Redesigning a Minibinder for the Archaeal Ribosomal Protein uL13, Step by Step

The target is uL13, a protein of the large ribosomal subunit, here from Archaea; the sequence used may be only one domain of it. The binder is a minibinder of 81 residues. All structures and binding effects described below were computed, not measured, so whether any of these designs really binds is unknown.

Target sequence: MVLINADGLIVGRLASLVARKLLEGDEIIIINAEKAILSGSRLNNITEYRQTYVRGTTEKGPYFPKRPDQILRRTVRGMLPYKTQRGKDAMARLQVYIGTPSEFAGQPAVTLEQASYNRLSSFKYMPLGEVSKLLGAKF

Starting binder sequence: PSRLERQANQLRELAKRLSPKSQEAISILLGFYDQYLALVAETGDSQEAREDRATLIVIHGIAVHYFSRLLANGEDHDDDQ

Backbone model:
Amino acid sequence: MVLINADGLIVGRLASLVARKLLEGDEIIIINAEKAILSGSRLNNITEYRQTYVRGTTEKGPYFPKRPDQILRRTVRGMLPYKTQRGKDAMARLQVYIGTPSEFAGQPAVTLEQASYNRLSSFKYMPLGEVSKLLGAKF
Amino acid sequence: PSRLERQANQLRELAKRLSPKSQEAISILLGFYDQYLALVAETGDSQEAREDRATLIVIHGIAVHYFSRLLANGEDHDDDQ
């Protein structure tokens, strides 16, 4: 079991590192998901399609998670082969929480330095909890 | 256009029909897309770029769904005053 404090960690980098740990068999608990940040990150691989209509996309899944823990969980899932049994088992080893559940309050949490935000840019940084509130979430 | 680019364009179109408060929220979300484009211009298809894109696809997808529903339901209010 690895307990990770998401406070101050960049969402995309955290999710990528967590996905790797899950595939290695680790059980992961992430706390303070609302304090993970979207920051000076910005870059892509472009996959595009020309559509007369987007097949089997939004109409199949009207549910979109708005809560910070669910957004973070979904981001990790997007980095796993979650349709395989290996990916499903990996996701089953992941728990994500808003704030710190009392059962973990006294436990040492690791901070993933590779995901840590500590650089200032000219652009604004935003905690995932604030992004969730922009999207209508209450928590 | 990429999925993230389509989402950004959808958000821009939605903003034209939404309240100033919703327009501000969308402007903030599009700011993250602009930062994404800047990093691609600097680093290409780096690992950081791929991680950022994957994150923004999730968030912008949620935003498109949320603001589309807000507009359709007529629930787009400026709650600040």

In the model, the starting design met the target with its second and third helices. On helix 2, A25 and I28 lay against target L134, I28 and F32 reached target M126, and L39 sat by target S41. On helix 3, E51 paired with the positive charge of target R13 and hydrogen-bonded to target S16, while D52 hydrogen-bonded to the backbone of target R42. Further along, T55 met target V11, I59 filled a greasy spot between target L38 and V131, and I62, H65 and Y66 covered target F64, I71 and L135. Each step below made one or more replacements in the running best, which at first was this starting design. An edited version became the running best only if it was predicted to be better.

Step 1 was D52I/R53S, on helix 3. D52 touched target S41 and R42 and hydrogen-bonded to the backbone of R42, while R53 only grazed target L43. The double replacement was expected to be a much weaker binder, and the running best was kept. The model gave no reliable placement for either new side chain. A likely reason is that isoleucine, being greasy, cannot replace the hydrogen bond D52 made.

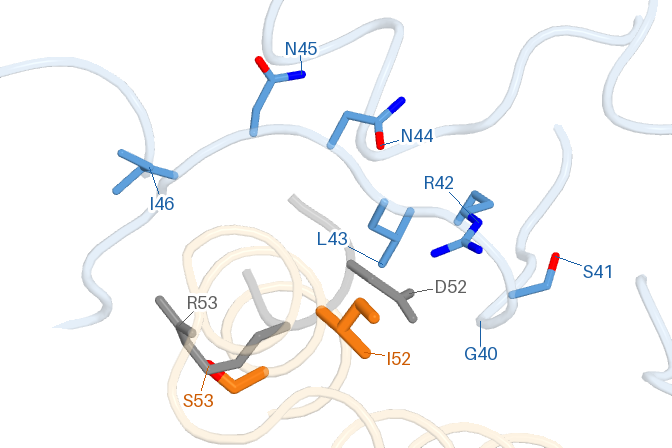
Close-up of D52I and R53S near target S41, R42 and L43, with the old side chains gray, the new ones orange and the target's residues blue. In every panel, a dashed line is a polar contact in that particular model; only those that persist from model to model count as bonds in the text.

Step 2 combined L29Y, G61D and I62W. L29 lightly touched target V131 and L135, G61 lightly touched target F64, and I62 nestled among target F64, I71 and L135. Predicted affinity was much lower, so the running best stayed the same. The new side chains could not be placed with confidence. Tryptophan may simply be too large for the space I62 occupied, though the other two replacements may share the blame.

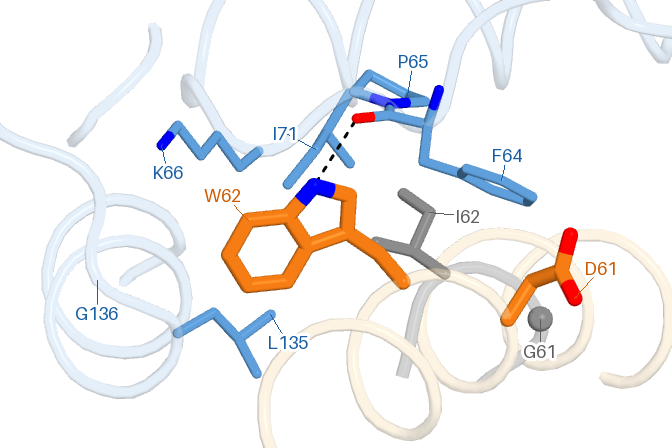
Close-up of I62W and G61D beside target F64, I71 and L135.

Step 3 was R6V, on helix 1, where R6 had no lasting contact with the target. In silico the variant performed about as well as the running best, and it was not carried forward. The binder settled slightly differently: V6 now rested against target V54, and the binder's E48 formed a salt bridge with target R13. These gains brought no clear predicted benefit, and the contacts do not show what offset them.

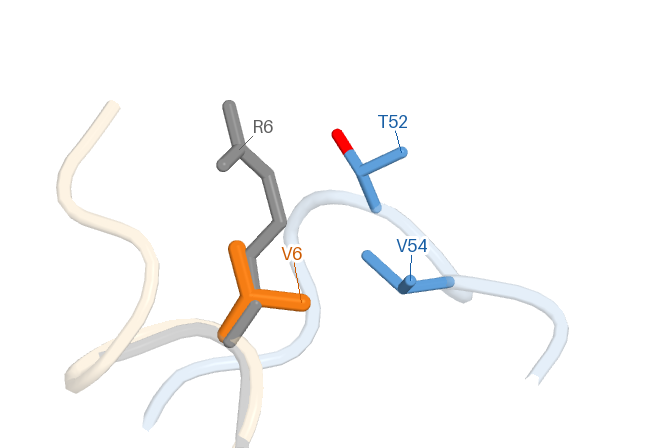
Close-up of R6V near target T52 and V54, with the old binder laid onto the new pose.

Step 4 brought together D45E, E51F and I59M. D45, in a loop, had no stable target contact. E51 held target R13 through a salt bridge and target S16 through a hydrogen bond, and I59 sat against target L38 and V131. The triple variant underperformed the running best by a wide margin in silico and was dropped. No trustworthy arrangement emerged for the new residues. Phenylalanine has no charge to offer R13, which probably hurt, but the three effects cannot be separated.

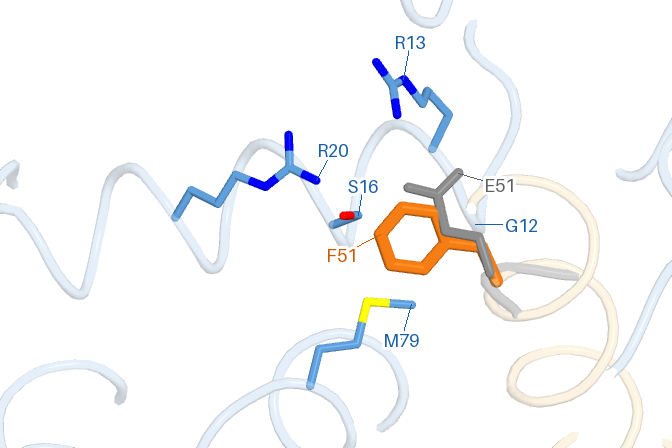
Close-up of E51F near target G12, R13 and S16, with the variant laid onto the earlier design's pose.

Step 5 was a single replacement, A41L, near the end of helix 2. A41 made no steady contact with the target. The change was expected to reduce affinity greatly, and the running best was unchanged. L41 had no dependable position in the model. Since A41 did not hold the target, its contacts do not explain the drop; the greater bulk of leucine may have been hard to accommodate.

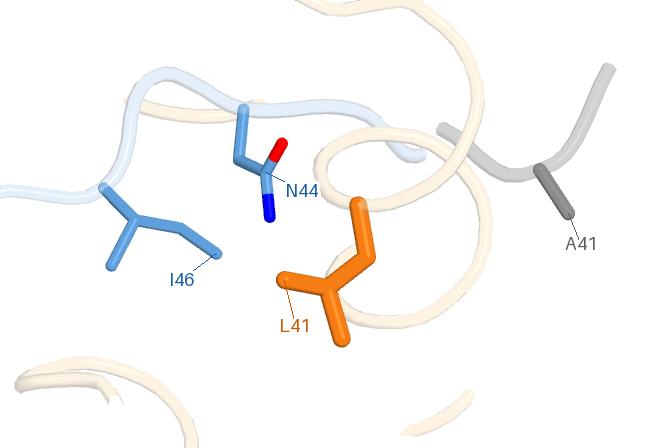
Close-up of A41L near target N44 and I46, with the variant laid onto the earlier design's pose.

Step 6 was L29G, again a lone replacement, in the middle of helix 2. L29 made only light contact with target V131 and L135. The glycine variant was predicted to bind far more weakly, so it was set aside. Its pose was uncertain. Glycine has no side chain, so the greasy surface leucine offered was lost, a probable part of the cost.

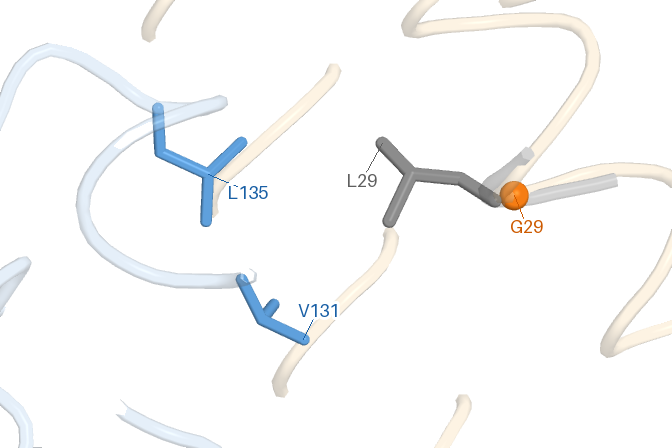
Close-up of L29G near target V131 and L135, with the variant laid onto the earlier design's pose.

Step 7 was Y36H, also on helix 2. Y36 brushed against target L43 and did little else at the interface. Predicted affinity was higher, and the Y36H design became the running best. H36 itself had no stable contact with the target, and the binder shifted in its pose. The listed contacts do not explain the gain; it may come from the shift rather than from anything histidine touches.

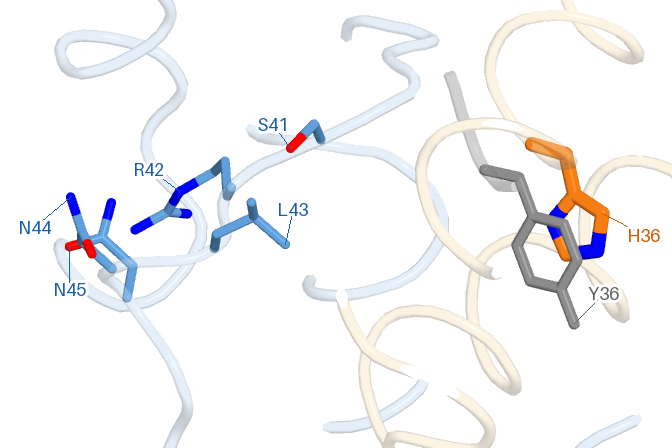
Close-up of Y36H near target S41, R42 and L43.

Step 8 added E42D, T55I and F67L to the Y36H design. E42 had no steady target contact, T55 lay against target V11 and T75, and F67 lightly touched target L134 and L135. The combination was expected to be a much weaker binder, and the running best held. None of the new side chains was placed reliably. Isoleucine is bulkier than threonine and may have crowded the spot by V11 and T75, though no replacement was tested alone.

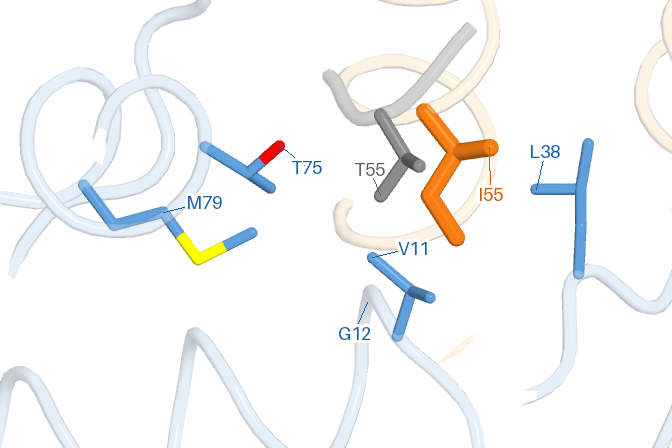
Close-up of T55I near target V11, L38 and T75, with the variant laid onto the earlier design's pose.

Step 9 was L39Y. L39 had touched target S41 in the starting design, but in the shifted pose of the running best it had no stable target contact. Against that running best, the tyrosine variant fared far worse in silico and was not kept. Y39 did reach target S41, yet the pose moved and the binder's T55 lost its contact with target T75. The larger ring may have forced that movement, gaining one contact at the expense of the wider fit.

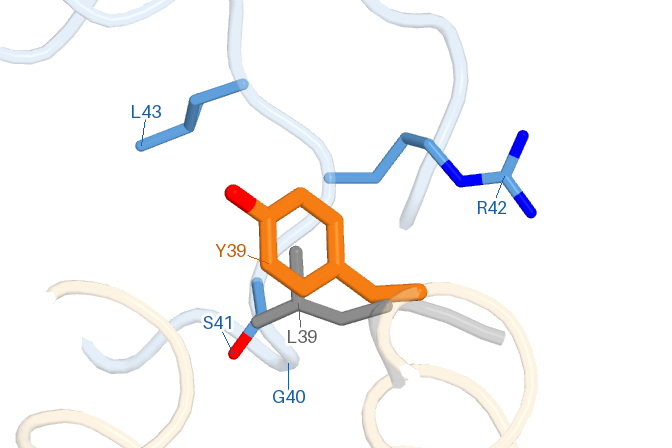
Close-up of L39Y near target G40, S41 and R42.

Step 10 was H65N, on helix 3, where H65 lay against target F64. This single replacement was expected to reduce affinity sharply, leaving the running best in place. The model could not settle on a pose. Asparagine lacks the aromatic ring that histidine set against the ring of F64, which probably explains at least part of the loss.

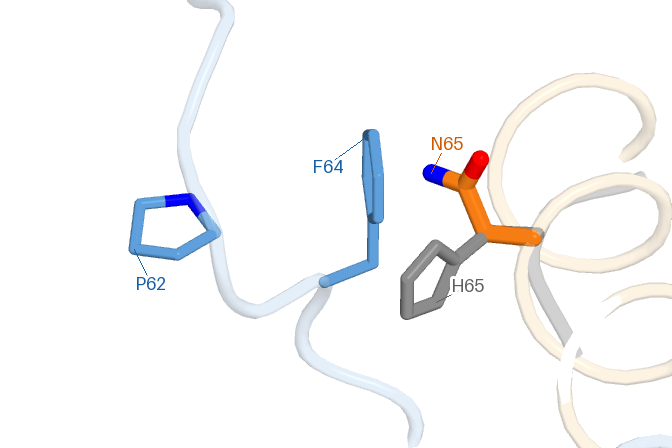
Close-up of H65N near target P62 and F64, with the variant laid onto the earlier design's pose.

Step 11 joined F32L, L39S and R69F. F32 sat against target L38 and M126, L39 had no steady target contact, and R69 stood near target K66, a neighbor of like charge. The triple variant was a much weaker binder by prediction, and the running best remained. L32 made only glancing contact with target L38, G40, M126 and V131, and S39 touched nothing steadily. F69 met target E59, and the binder's I62 gained target P65. The smaller, non-aromatic leucine probably filled the F32 site less well, but the blame cannot be assigned.

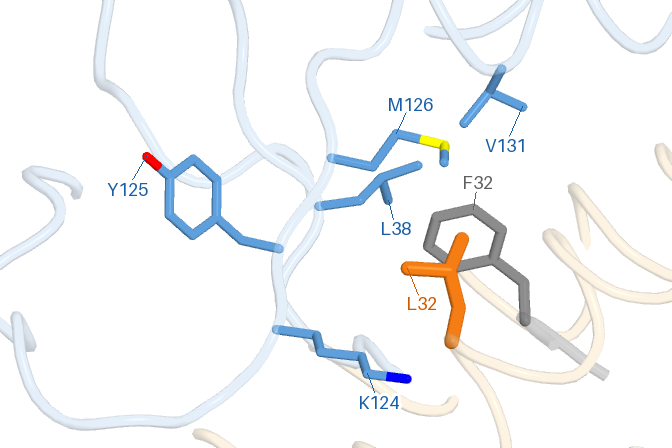
Close-up of F32L near target L38, Y125, M126 and V131.

Step 12 was R3A/E51K. R3, on helix 1, contacted and hydrogen-bonded to target T58, and E51 held target R13 and S16. Computed affinity fell steeply, so neither replacement was carried forward. A3 lost the contact with T58, while K51 kept only S16. Lysine puts a positive charge near the positive R13 where a negative one had been, a likely source of trouble, although R3A may also have contributed.

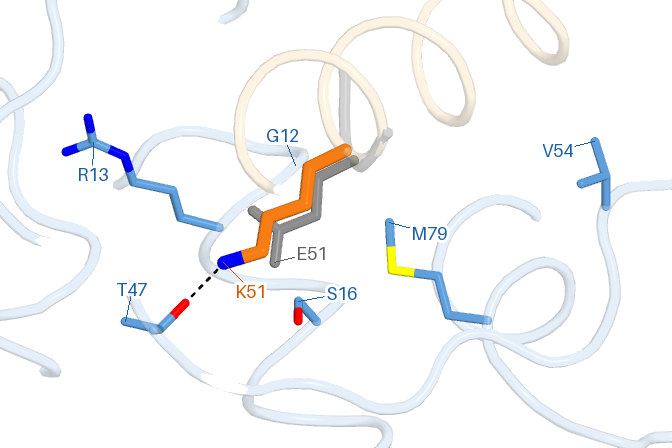
Close-up of E51K near target G12, R13 and S16.

Step 13 was E48R/I62F. E48 lightly touched target S41, and I62 sat among target F64, I71 and L135. The pair was predicted to bind more weakly, a plain loss rather than a severe one, and the running best stayed. R48 only skimmed target S39 and L120. F62 met target P65, I71 and R74 but no longer held F64 or L135. The larger aromatic ring may not fit where isoleucine did, with E48R an equally untested suspect.

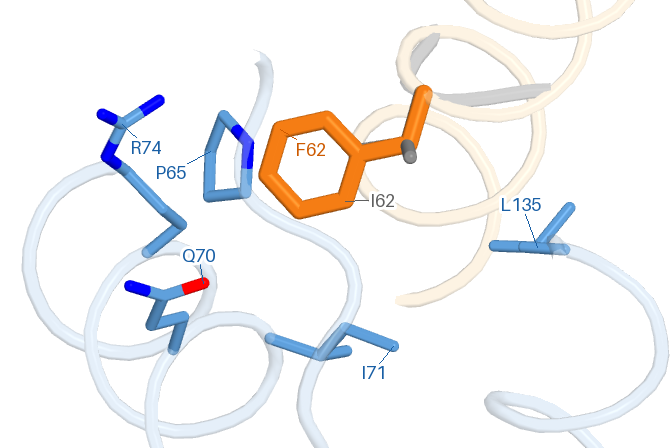
Close-up of I62F near target P65, I71, R74 and L135, with the old binder laid onto the new pose.

Step 14 grouped Y66R, F67L and H77M. Y66 covered target L135 and G136, F67 lightly touched target L134 and L135, and H77, in a loop, had no stable target contact. In silico the variant trailed the running best by a large margin and was discarded. Its side chains had no clear placement. A charged arginine is a poor match for greasy L135, which may account for some of the loss.

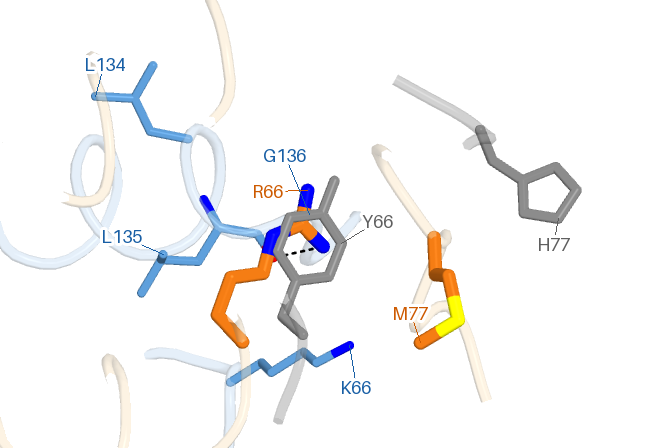
Close-up of Y66R and H77M near target K66, L134, L135 and G136.

Step 15 was Q47E/L56W, both on helix 3. Q47 lightly touched target R13, S16, R20 and Y49, and L56 lay against target L38. The double variant was expected to be far weaker, and the running best was retained. Neither new residue could be positioned with confidence. Tryptophan is much larger than leucine and may not have fitted beside L38; the effect of Q47E alone is unknown.

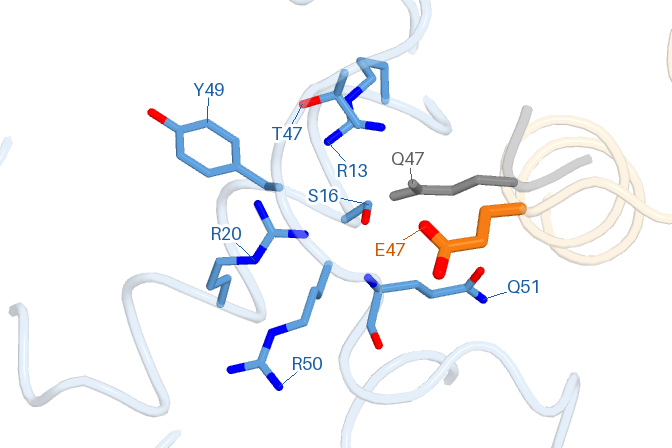
Close-up of Q47E near target R13, S16, R20 and Y49, with the variant laid onto the earlier design's pose.

Step 16 combined L29V, E48D and I59S. L29 made light contact with target V131, L134 and L135, E48 grazed target S41, and I59 sat against target L38 and V131. Affinity was predicted to drop heavily, and the running best did not change. The model reached no firm pose. Serine is small and polar, a poor substitute for isoleucine between two greasy residues, but the other replacements may have mattered too.

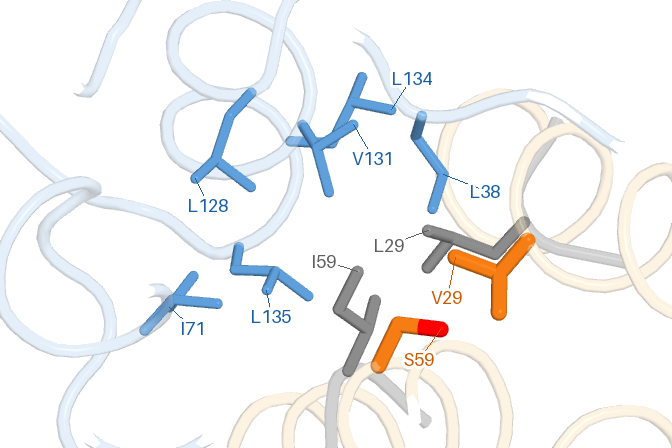
Close-up of I59S and L29V near target L38, V131, L134 and L135, with the variant laid onto the earlier design's pose.

Step 17 was E51W/T55H/V58Y, all on helix 3. E51 held target R13 and S16, T55 met target V11 and T75, and V58 lay against target R74. The trio was expected to reduce affinity by a large amount, so it was left out of the running best. The new side chains were not placed reliably. All three are bulky aromatic replacements, and tryptophan also gives up the charge that paired with R13; either feature could be responsible.

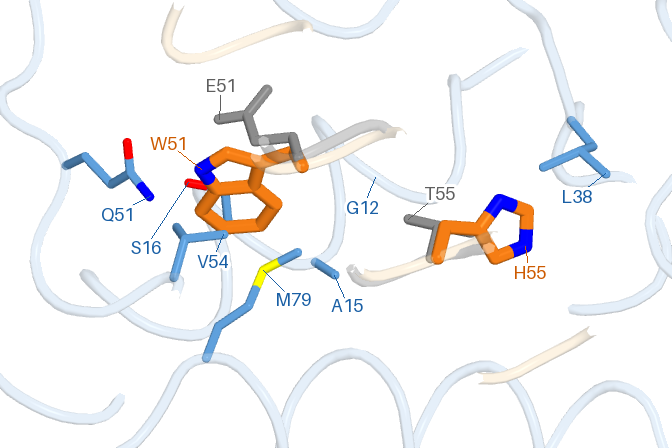
Close-up of E51W and T55H near target G12, S16, L38 and M79, with the variant laid onto the earlier design's pose.

Step 18 was R3E/I62T. R3 contacted and hydrogen-bonded to target T58, and I62 nestled among target F64, I71 and L135. This pair outperformed the running best in silico, and both replacements were carried forward. E3 lost the T58 contact. T62 gave up I71 but kept F64 and L135, met target K66, and hydrogen-bonded to the backbone of target P65. The pose shifted, and the binder's E51 also reached target M79. Threonine's small size and polar group may suit this edge, though R3E was not tested separately.

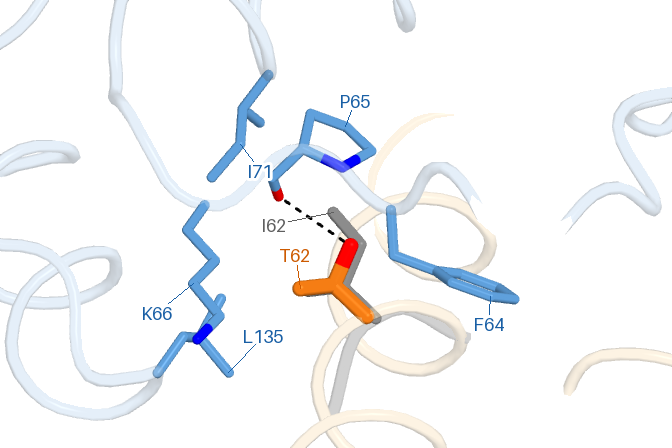
Close-up of I62T near target F64, P65, K66, I71 and L135.

Step 19 was E24R/D52E/H60F. E24 and H60 had no steady target contact, and D52, in the current pose, only lightly touched target S39 and G40. Predicted affinity was higher again, and the triple variant became the running best. E52 hydrogen-bonded to the backbone of target G40, while R24 and F60 still made no stable target contact. The binder's R69 now stood close to target K66, a pairing of like charges that is unlikely to help. The longer acidic side chain may have reached G40 better, but the gain belongs to the three together.

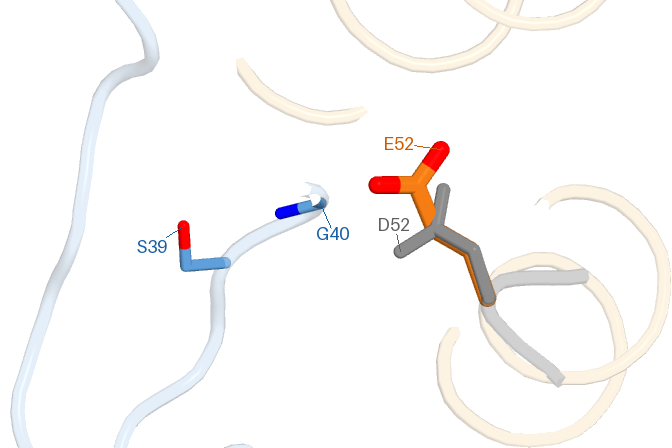
Close-up of D52E near target S39 and G40.

The best design overall was therefore the one from step 19, carrying R3E, E24R, Y36H, D52E, H60F and I62T. Its predicted affinity was much higher than that of the starting design, and its modelled interface was confident.

Final binder sequence: PSELERQANQLRELAKRLSPKSQRAISILLGFYDQHLALVAETGDSQEAREERATLIVIFGTAVHYFSRLLANGEDHDDDQ

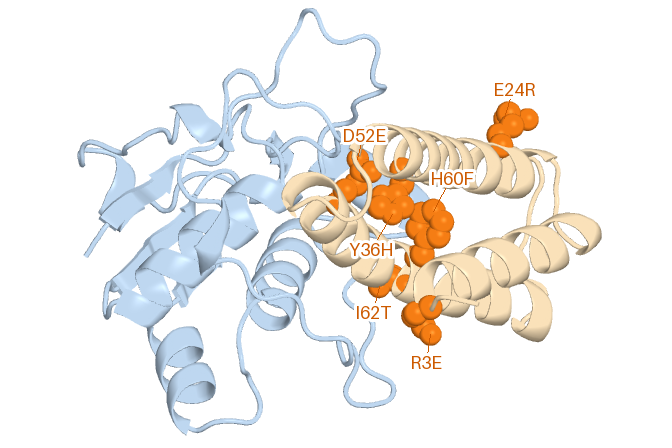
The whole final complex, with the target pale blue, the binder pale orange and the side chains that differ from the start shown as orange spheres.

What does this target want from a binder? The predictions favor two helices with a greasy core and well-placed polar contacts around it. On helix 2, A25, I28 and L29 meet target L134, and F32 covers target L38 and M126. L29G failed on its own, so a real side chain is favored at 29, while the case for an aromatic at 32 rests on a mixed variant. Beside them, Q35 hydrogen-bonds to the backbone of target K124.

On helix 3, position 51 appears to need an acid facing target R13: phenylalanine, lysine and tryptophan all came with large predicted losses, though always in company. Nearby, Q47 hydrogen-bonds to target T52 and the backbone of target Y49, and E48 pairs with target R42. Position 52 seems to favor an acid that can hydrogen-bond to the target's backbone, with glutamate part of a successful combination and isoleucine part of a failed one. T55, L56 and I59 fit closely against target V11 and L38, and every variant that changed them did much worse, again never alone. At 62, small, polar threonine belonged to a winning pair, while tryptophan and phenylalanine belonged to losing sets. H65 is better supported, since replacing its ring with asparagine was costly by itself; Y66 probably should stay aromatic and uncharged.

The predictions advise against oversized side chains in the close-fitting parts of helix 3, and against losing the negative charge that faces R13. They also urge care away from the contacts: A41L was costly and Y36H helpful, although neither position held the target firmly.